Client: The site on this universal stress protein from the Terrabacteria group mixes exposed hydrophobic side chains with charged groups and open backbone. How can a minibinder cover the greasy parts while satisfying the polar ones?

The target is: MYKNILIAIPIGERGNDIFEAGLKLAKQNNARITLCHILSLQYIAPTYVNASVYMPQSVLYVNDRAEMEKLLNNYKKKASDAGINHIETVITASSTPSLAITEVVAPGYSCDLIVCGCSEKKGLMKFLGSTAAEITKSAHCDVWVVKNKNE

The starting binder is: DVIKALKRKGFTDDQDAVIYYLPDLEGEEKNAIAFIVDKKTKKALNLVVLFKFGDKWLISDIPKLN

Predicted complex (target, then binder):
């Protein structure tokens, strides 16, 4: 059914449940995997643009990227151990991660399914987080929102 | 390359670009940040965030710097 599955991995431990759900479906469909993380971009305006003097934002982006690359490489290794070798990783940044996923990464890799998590709100209420809601609203393909394994 | 992606968005005709390529842990340049500069004021107008797909560069965001 699906041939190209995008798995959107968040920061933290919830990423494992999302990855495992997407991996299982990719195995069942013999699908390719695009493993994706979008760093949330916090903007810091420079006072000057100068080739020799630049940029707290670029330094922060590099450090955060390396941490997520290590995480995605670990997931890629898990996929390889499970027999899935058609897997690519994508890391970029955006002030609007949902649109980066729906308008850039998924179309760019010809994904026909987006697997993502839902945000939890503290307390007794659980509901679809803003990023997941925007993904389901804006996507040009099917979306699977993976819930916490509390159920 | 990154210049081609910027030209497709119309950024380089009346603007300068300062491009920083960002290597991954293996040294492969799969990410880039470009600052778009007004030629007259020398003020940075936009940050452009790019990533590489195959042999092409795609723009993931164009936040404003105001």
């Amino acid at each position: 059914m699906y041939k190209n599955i995008l798995i959107a991995i968040p920061i933290g431990e919830r990423g494992n449940d999302i990855f495992e759900a997407g991996l299982k479906l990719a195995k069942q469909n013999n699908a390719r995997i695009t493993l994706c993380h979008i760093l949330s971009l916090q903007y810091i305006a420079p006072t000057y643009v100068n080739a020799s003097v630049y940029m707290p934002q670029s330094v922060l982006y590099v450090n955060d990227r390396a941490e997520m690359e290590k995480l995605l490489n670990n997931y890629k290794k898990k996929a390889s151990d499970a027999g899935i070798n058609h897997i690519e990783t994508v890391i970029t940044a955006s002030s609007t991660p949902s649109l980066a996923i729906t308008e850039v990464v998924a179309p760019g890799y010809s994904c026909d399914l987006i697997v993502c998590g839902c945000s939890e709100k503290k307390g007794l209420m659980k509901f679809l987080g803003s990023t997941a809601a925007e993904i389901t609203k804006s996507a040009h393909c099917d979306v699977w929102v993976v819930k916490n394994k509390n159920e | 390359d990154v210049i081609k992606a910027l030209k497709r968005k119309g950024f380089t005709d009346d603007q300068d670009a300062v491009i920083y390529y960002l290597p991954d842990l293996e040294g492969e340049e799969k990410n880039a940040i470009a600052f778009i500069v007004d030629k007259k004021t020398k003020k940075a107008l936009n940050l452009v965030v790019l990533f590489k797909f195959g042999d092409k560069w795609l723009i993931s965001d164009i936040p404003k710097l105001n």

Consultant: That takes a match in both shape and chemistry. Every structure and outcome here is a prediction, with no experimental affinity data behind it.

Client: What about P to K at binder position 63? The proline only grazes target L41.

Consultant: It ranks higher and becomes the working design. The lysine lies against target Y43, and binder V49 gains contact with L41. Its long carbon chain probably reaches a ring that proline cannot.

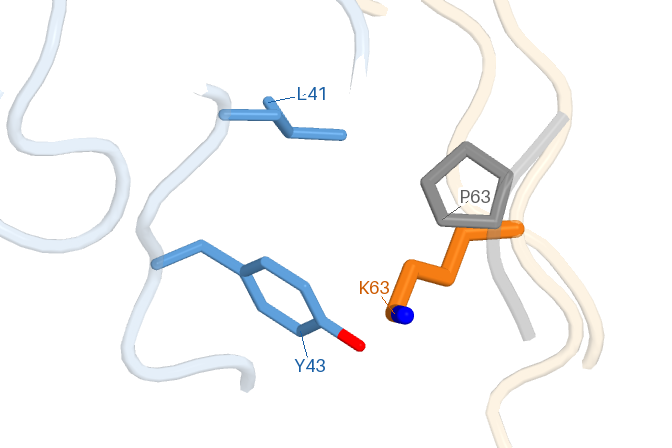
P to K at position 63 near target L41 and Y43, with the old side chain gray, the new one orange and target residues blue. Only one of the repeated predictions is pictured each time, with dashes for its possible hydrogen bonds; a bond that most other predictions lack is treated as absent in the text.

Client: Take L to H at position 25 with L to M at position 47. L25 touches target E69 and K70; L47 touches target L41 and Y43.

Consultant: The calculation disfavors the pair. Histidine retains the backbone hydrogen bond to E69 but loses K70, while methionine loses Y43. Either loss could be responsible.

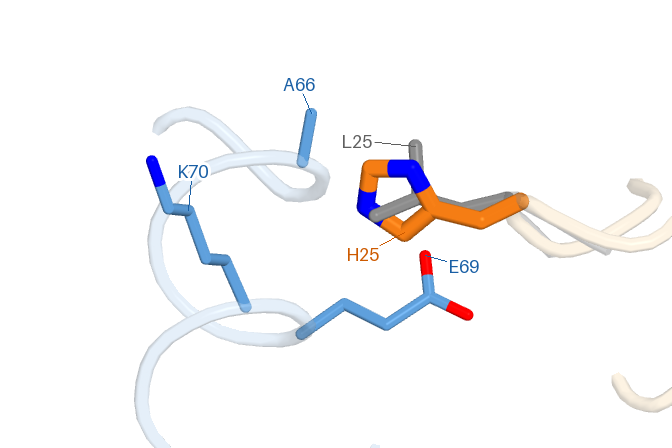
L to H at position 25, beside target A66, E69 and K70.

Client: And F to L at position 51, where the ring sits against target V90, T92, V104 and V105?

Consultant: That scores far below the working design. Leucine keeps only V90, apparently too small to span this largely hydrophobic patch.

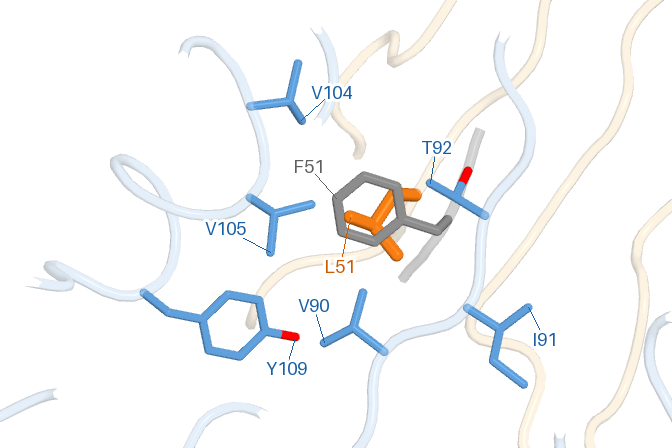
F to L at position 51, among target V90, T92, V104 and V105.

Client: Suppose we combine K to F at position 63 with L to M at position 65. Both old residues touch target Y43, and L65 also meets A45.

Consultant: This design ranks lower. Phenylalanine meets target L41 and S95, and methionine just brushes A45 and P46. Neither holds Y43, a plausible cost that cannot be assigned to one substitution.

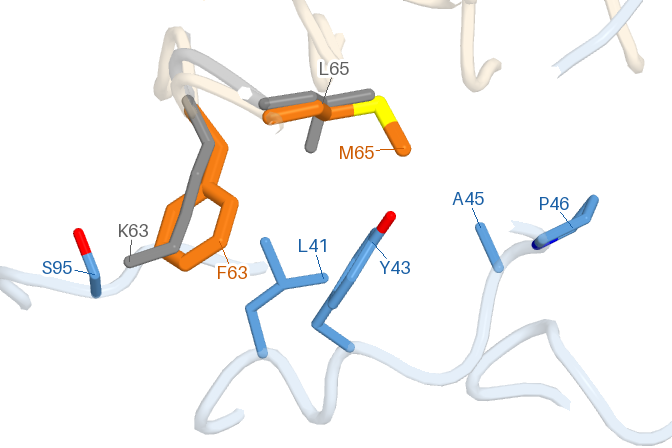
K to F at position 63 and L to M at position 65, near target L41, Y43, A45, P46 and S95.

Client: What of F to Y at position 51, on that patch around target V90 and V104?

Consultant: It is predicted to weaken binding greatly, and no reliable bound arrangement emerges. The hydroxyl may be crowded or buried without a partner. Together with leucine, this suggests a need for a large, wholly nonpolar ring.

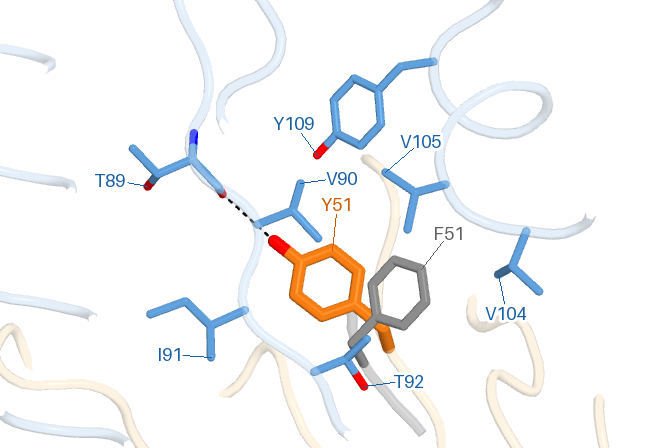
F to Y at position 51, with target V90, T92, V104 and V105.

Client: How about K to V at position 42? Its backbone hydrogen-bonds to that of target V49.

Consultant: Valine is computed to be unfavorable. The bond survives, though binder L22 loses target Y61. A branched side chain might strain the loop, but the contacts give no clear explanation.

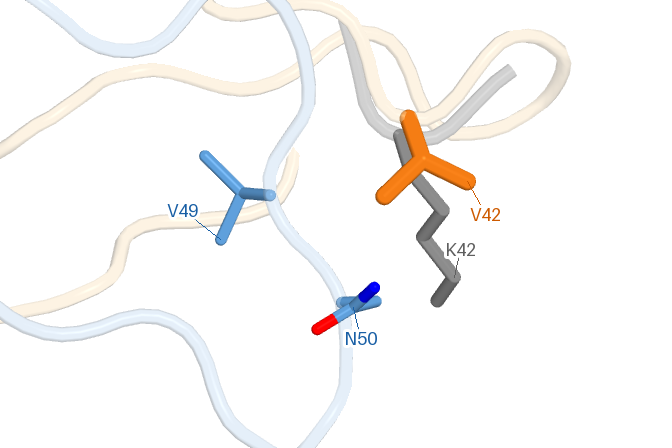
K to V at position 42, next to target V49 and N50.

Client: And K to L at position 43, where lysine rests on target Y48?

Consultant: The calculation favors it, so it joins the working design. Leucine touches target T47 as well as Y48, although binder F51 loses V105. A nonpolar side chain probably covers this loop better.

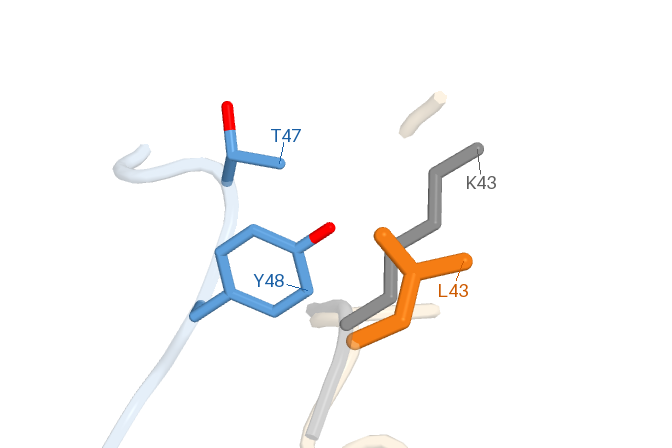
K to L at position 43, beside target T47 and Y48.

Client: Consider F to D at position 53. The ring contacts target G108 and Y109.

Consultant: It ranks far lower, with no dependable placement of the binder. Shielding a carboxylate from water against that uncharged surface is likely costly.

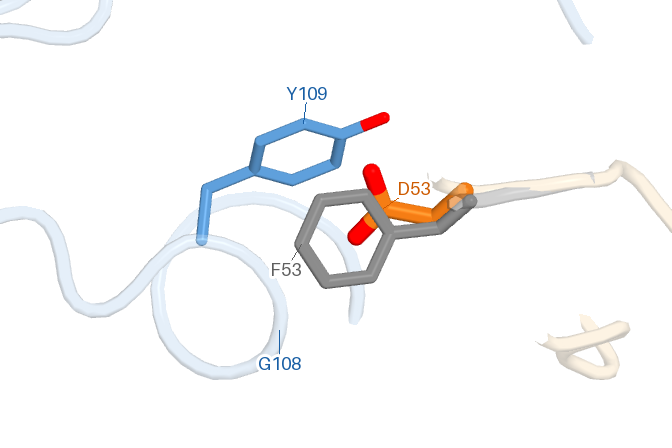
F to D at position 53, laid onto the earlier design's pose near target G108 and Y109.

Client: What about F to A at position 53, against the same G108 and Y109?

Consultant: Alanine scores above the working design and is carried forward. It keeps Y109, while binder F51 regains target V105, I33 reaches target M55, and the P23 backbone bonds to target R65. Less bulk may let the binder settle, which suggests aspartate's problem is charge rather than size.

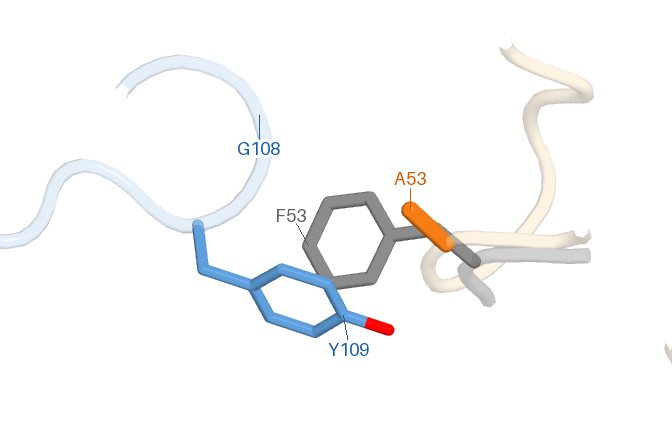
F to A at position 53, facing target G108 and Y109.

Client: Now N to K at position 31 with T to N at position 41. N31 hydrogen-bonds to target R65 and the I91 backbone; T41 skims target Y48.

Consultant: The pair is strongly disfavored, and the predicted complex is uncertain. Lysine would put positive charge beside R65 and probably forfeit the amide's bonds, but the substitution at 41 may contribute.

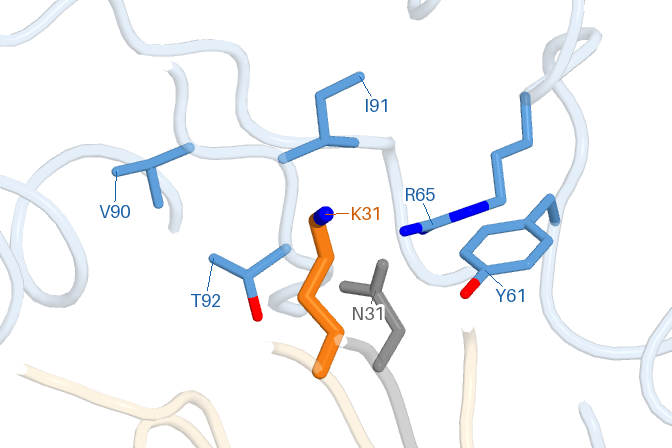
N to K at position 31, near target Y61, R65 and I91.

Client: How does V to F at position 18 fare with L to I at position 22? V18 touches target V49 and N50, and L22 touches target Y61.

Consultant: Together they are predicted to strengthen binding, and both enter the working design. Phenylalanine adds target A51 and isoleucine adds V62. Wider nonpolar coverage may outweigh losing the P23 bond and binder D24's contact with target E69, though neither substitution can be credited alone.

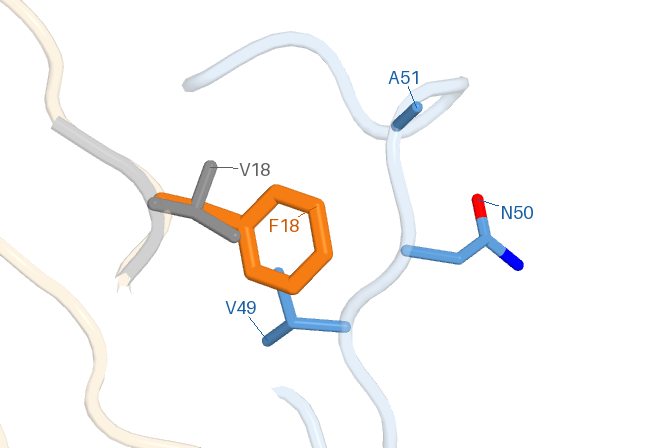
V to F at position 18, beside target V49, N50 and A51.

Client: And Y to G at position 20? The tyrosine bonds to the target V53 backbone and leans on M55.

Consultant: It ranks about level, so tyrosine stays. Glycine makes no lasting target contact, suggesting those interactions add little overall.

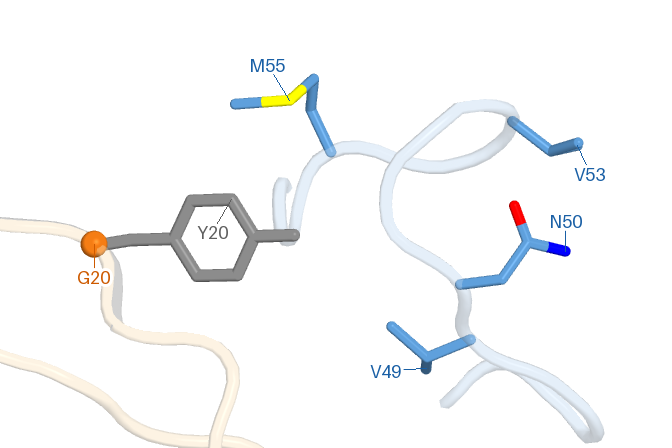
Y to G at position 20, near target V53 and M55.

Client: What about Y to H at position 20, replacing the same contacts with V53 and M55?

Consultant: The calculation is essentially indifferent, and the working design is unchanged. Histidine touches target Y54 instead. The position seems tolerant.

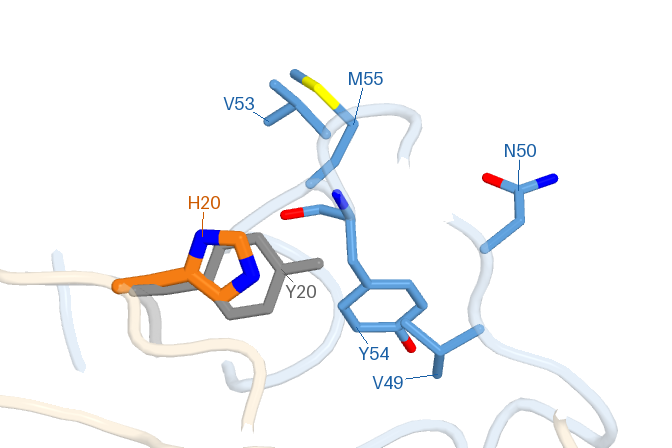
Y to H at position 20, near target V53, Y54 and M55.

Client: Take F to N at position 35, whose ring meets target P46, V49 and M55.

Consultant: That scores below the working design. Asparagine touches target Y54 instead, and binder F18 loses its hold on target V49 through A51. A small amide probably cannot support this hydrophobic cluster.

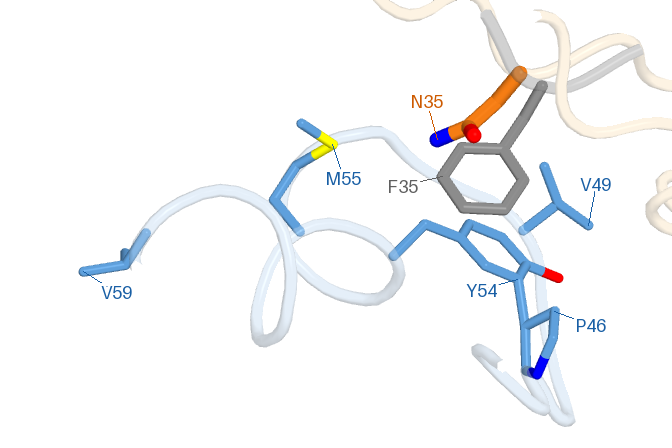
F to N at position 35, among target P46, V49, Y54 and M55.

Client: And D to N at position 24? The aspartate sits near the like charge of target E69.

Consultant: It scores much the same and is not adopted. Asparagine lightly contacts target R65 and E69. Any repulsion it relieves may be weak on this loop.

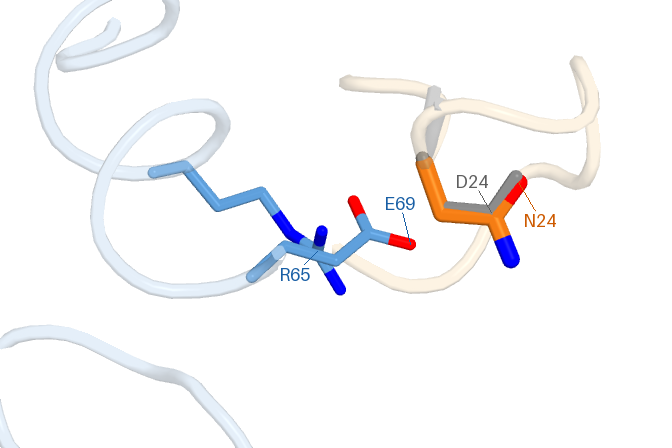
D to N at position 24, near target R65 and E69.

Client: What about N to H at position 31 with L to I at position 47? N31 bonds to target R65 and I91, and L47 touches target Y43.

Consultant: The pair is computed to be highly unfavorable. Isoleucine keeps Y43. Histidine still touches R65 but trades the amide's bonds for one to target Y61, and binder F18 and F35 lose some contacts. Both designs replacing N31 fall sharply, which implicates it without isolating it.

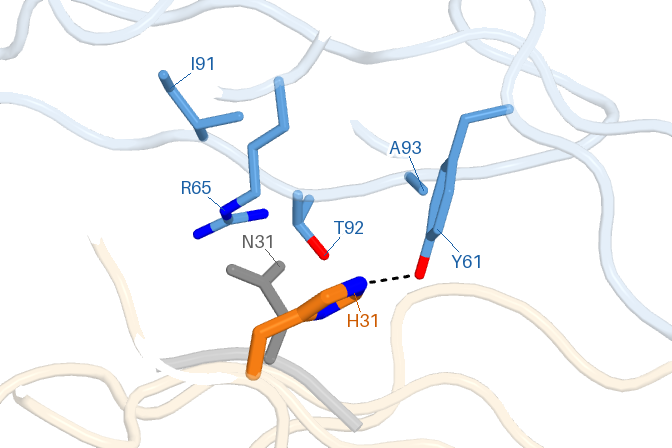
N to H at position 31, with target Y61, R65 and I91.

Client: Which design comes out best overall?

Consultant: The one carrying F18, I22, L43, A53 and K63. It ranks far above the start, with a confidently predicted interface.

Its sequence is: DVIKALKRKGFTDDQDAFIYYIPDLEGEEKNAIAFIVDKKTKLALNLVVLFKAGDKWLISDIKKLN

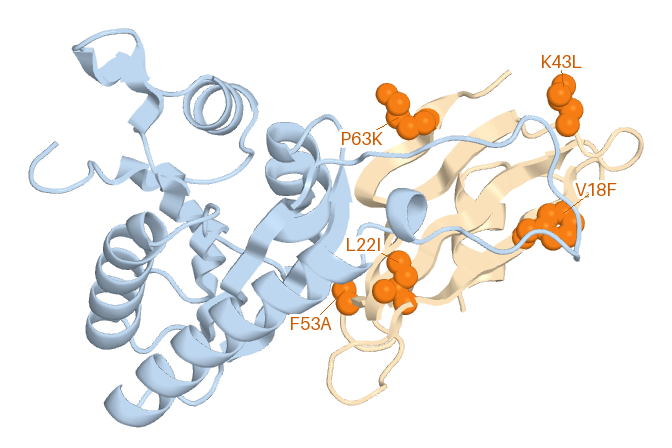
The final complex, with the target pale blue, the binder pale orange and side chains that differ from the start as orange spheres.

Client: So what does this target want from a binder?

Consultant: The predictions favor phenylalanine at binder position 51 over target V90, T92, V104 and V105, with a small, uncharged residue at 53 against Y109. They favor hydrophobic cover for the target loop from P46 to M55, supplied by binder F35, L43 and probably F18, with I22 nearby on target Y61 and V62. Binder K63, L47 and L65 gather around target Y43.

For polar contacts, they point to keeping binder N31 bonded to target R65 and I91. Binder S60 and D61 bond along target T92 to S95, though no substitution probes them. Positions 20 and 24 tolerate the changes tried. The calculations argue against leucine or tyrosine at 51, aspartate at 53, asparagine at 35 and valine at 42.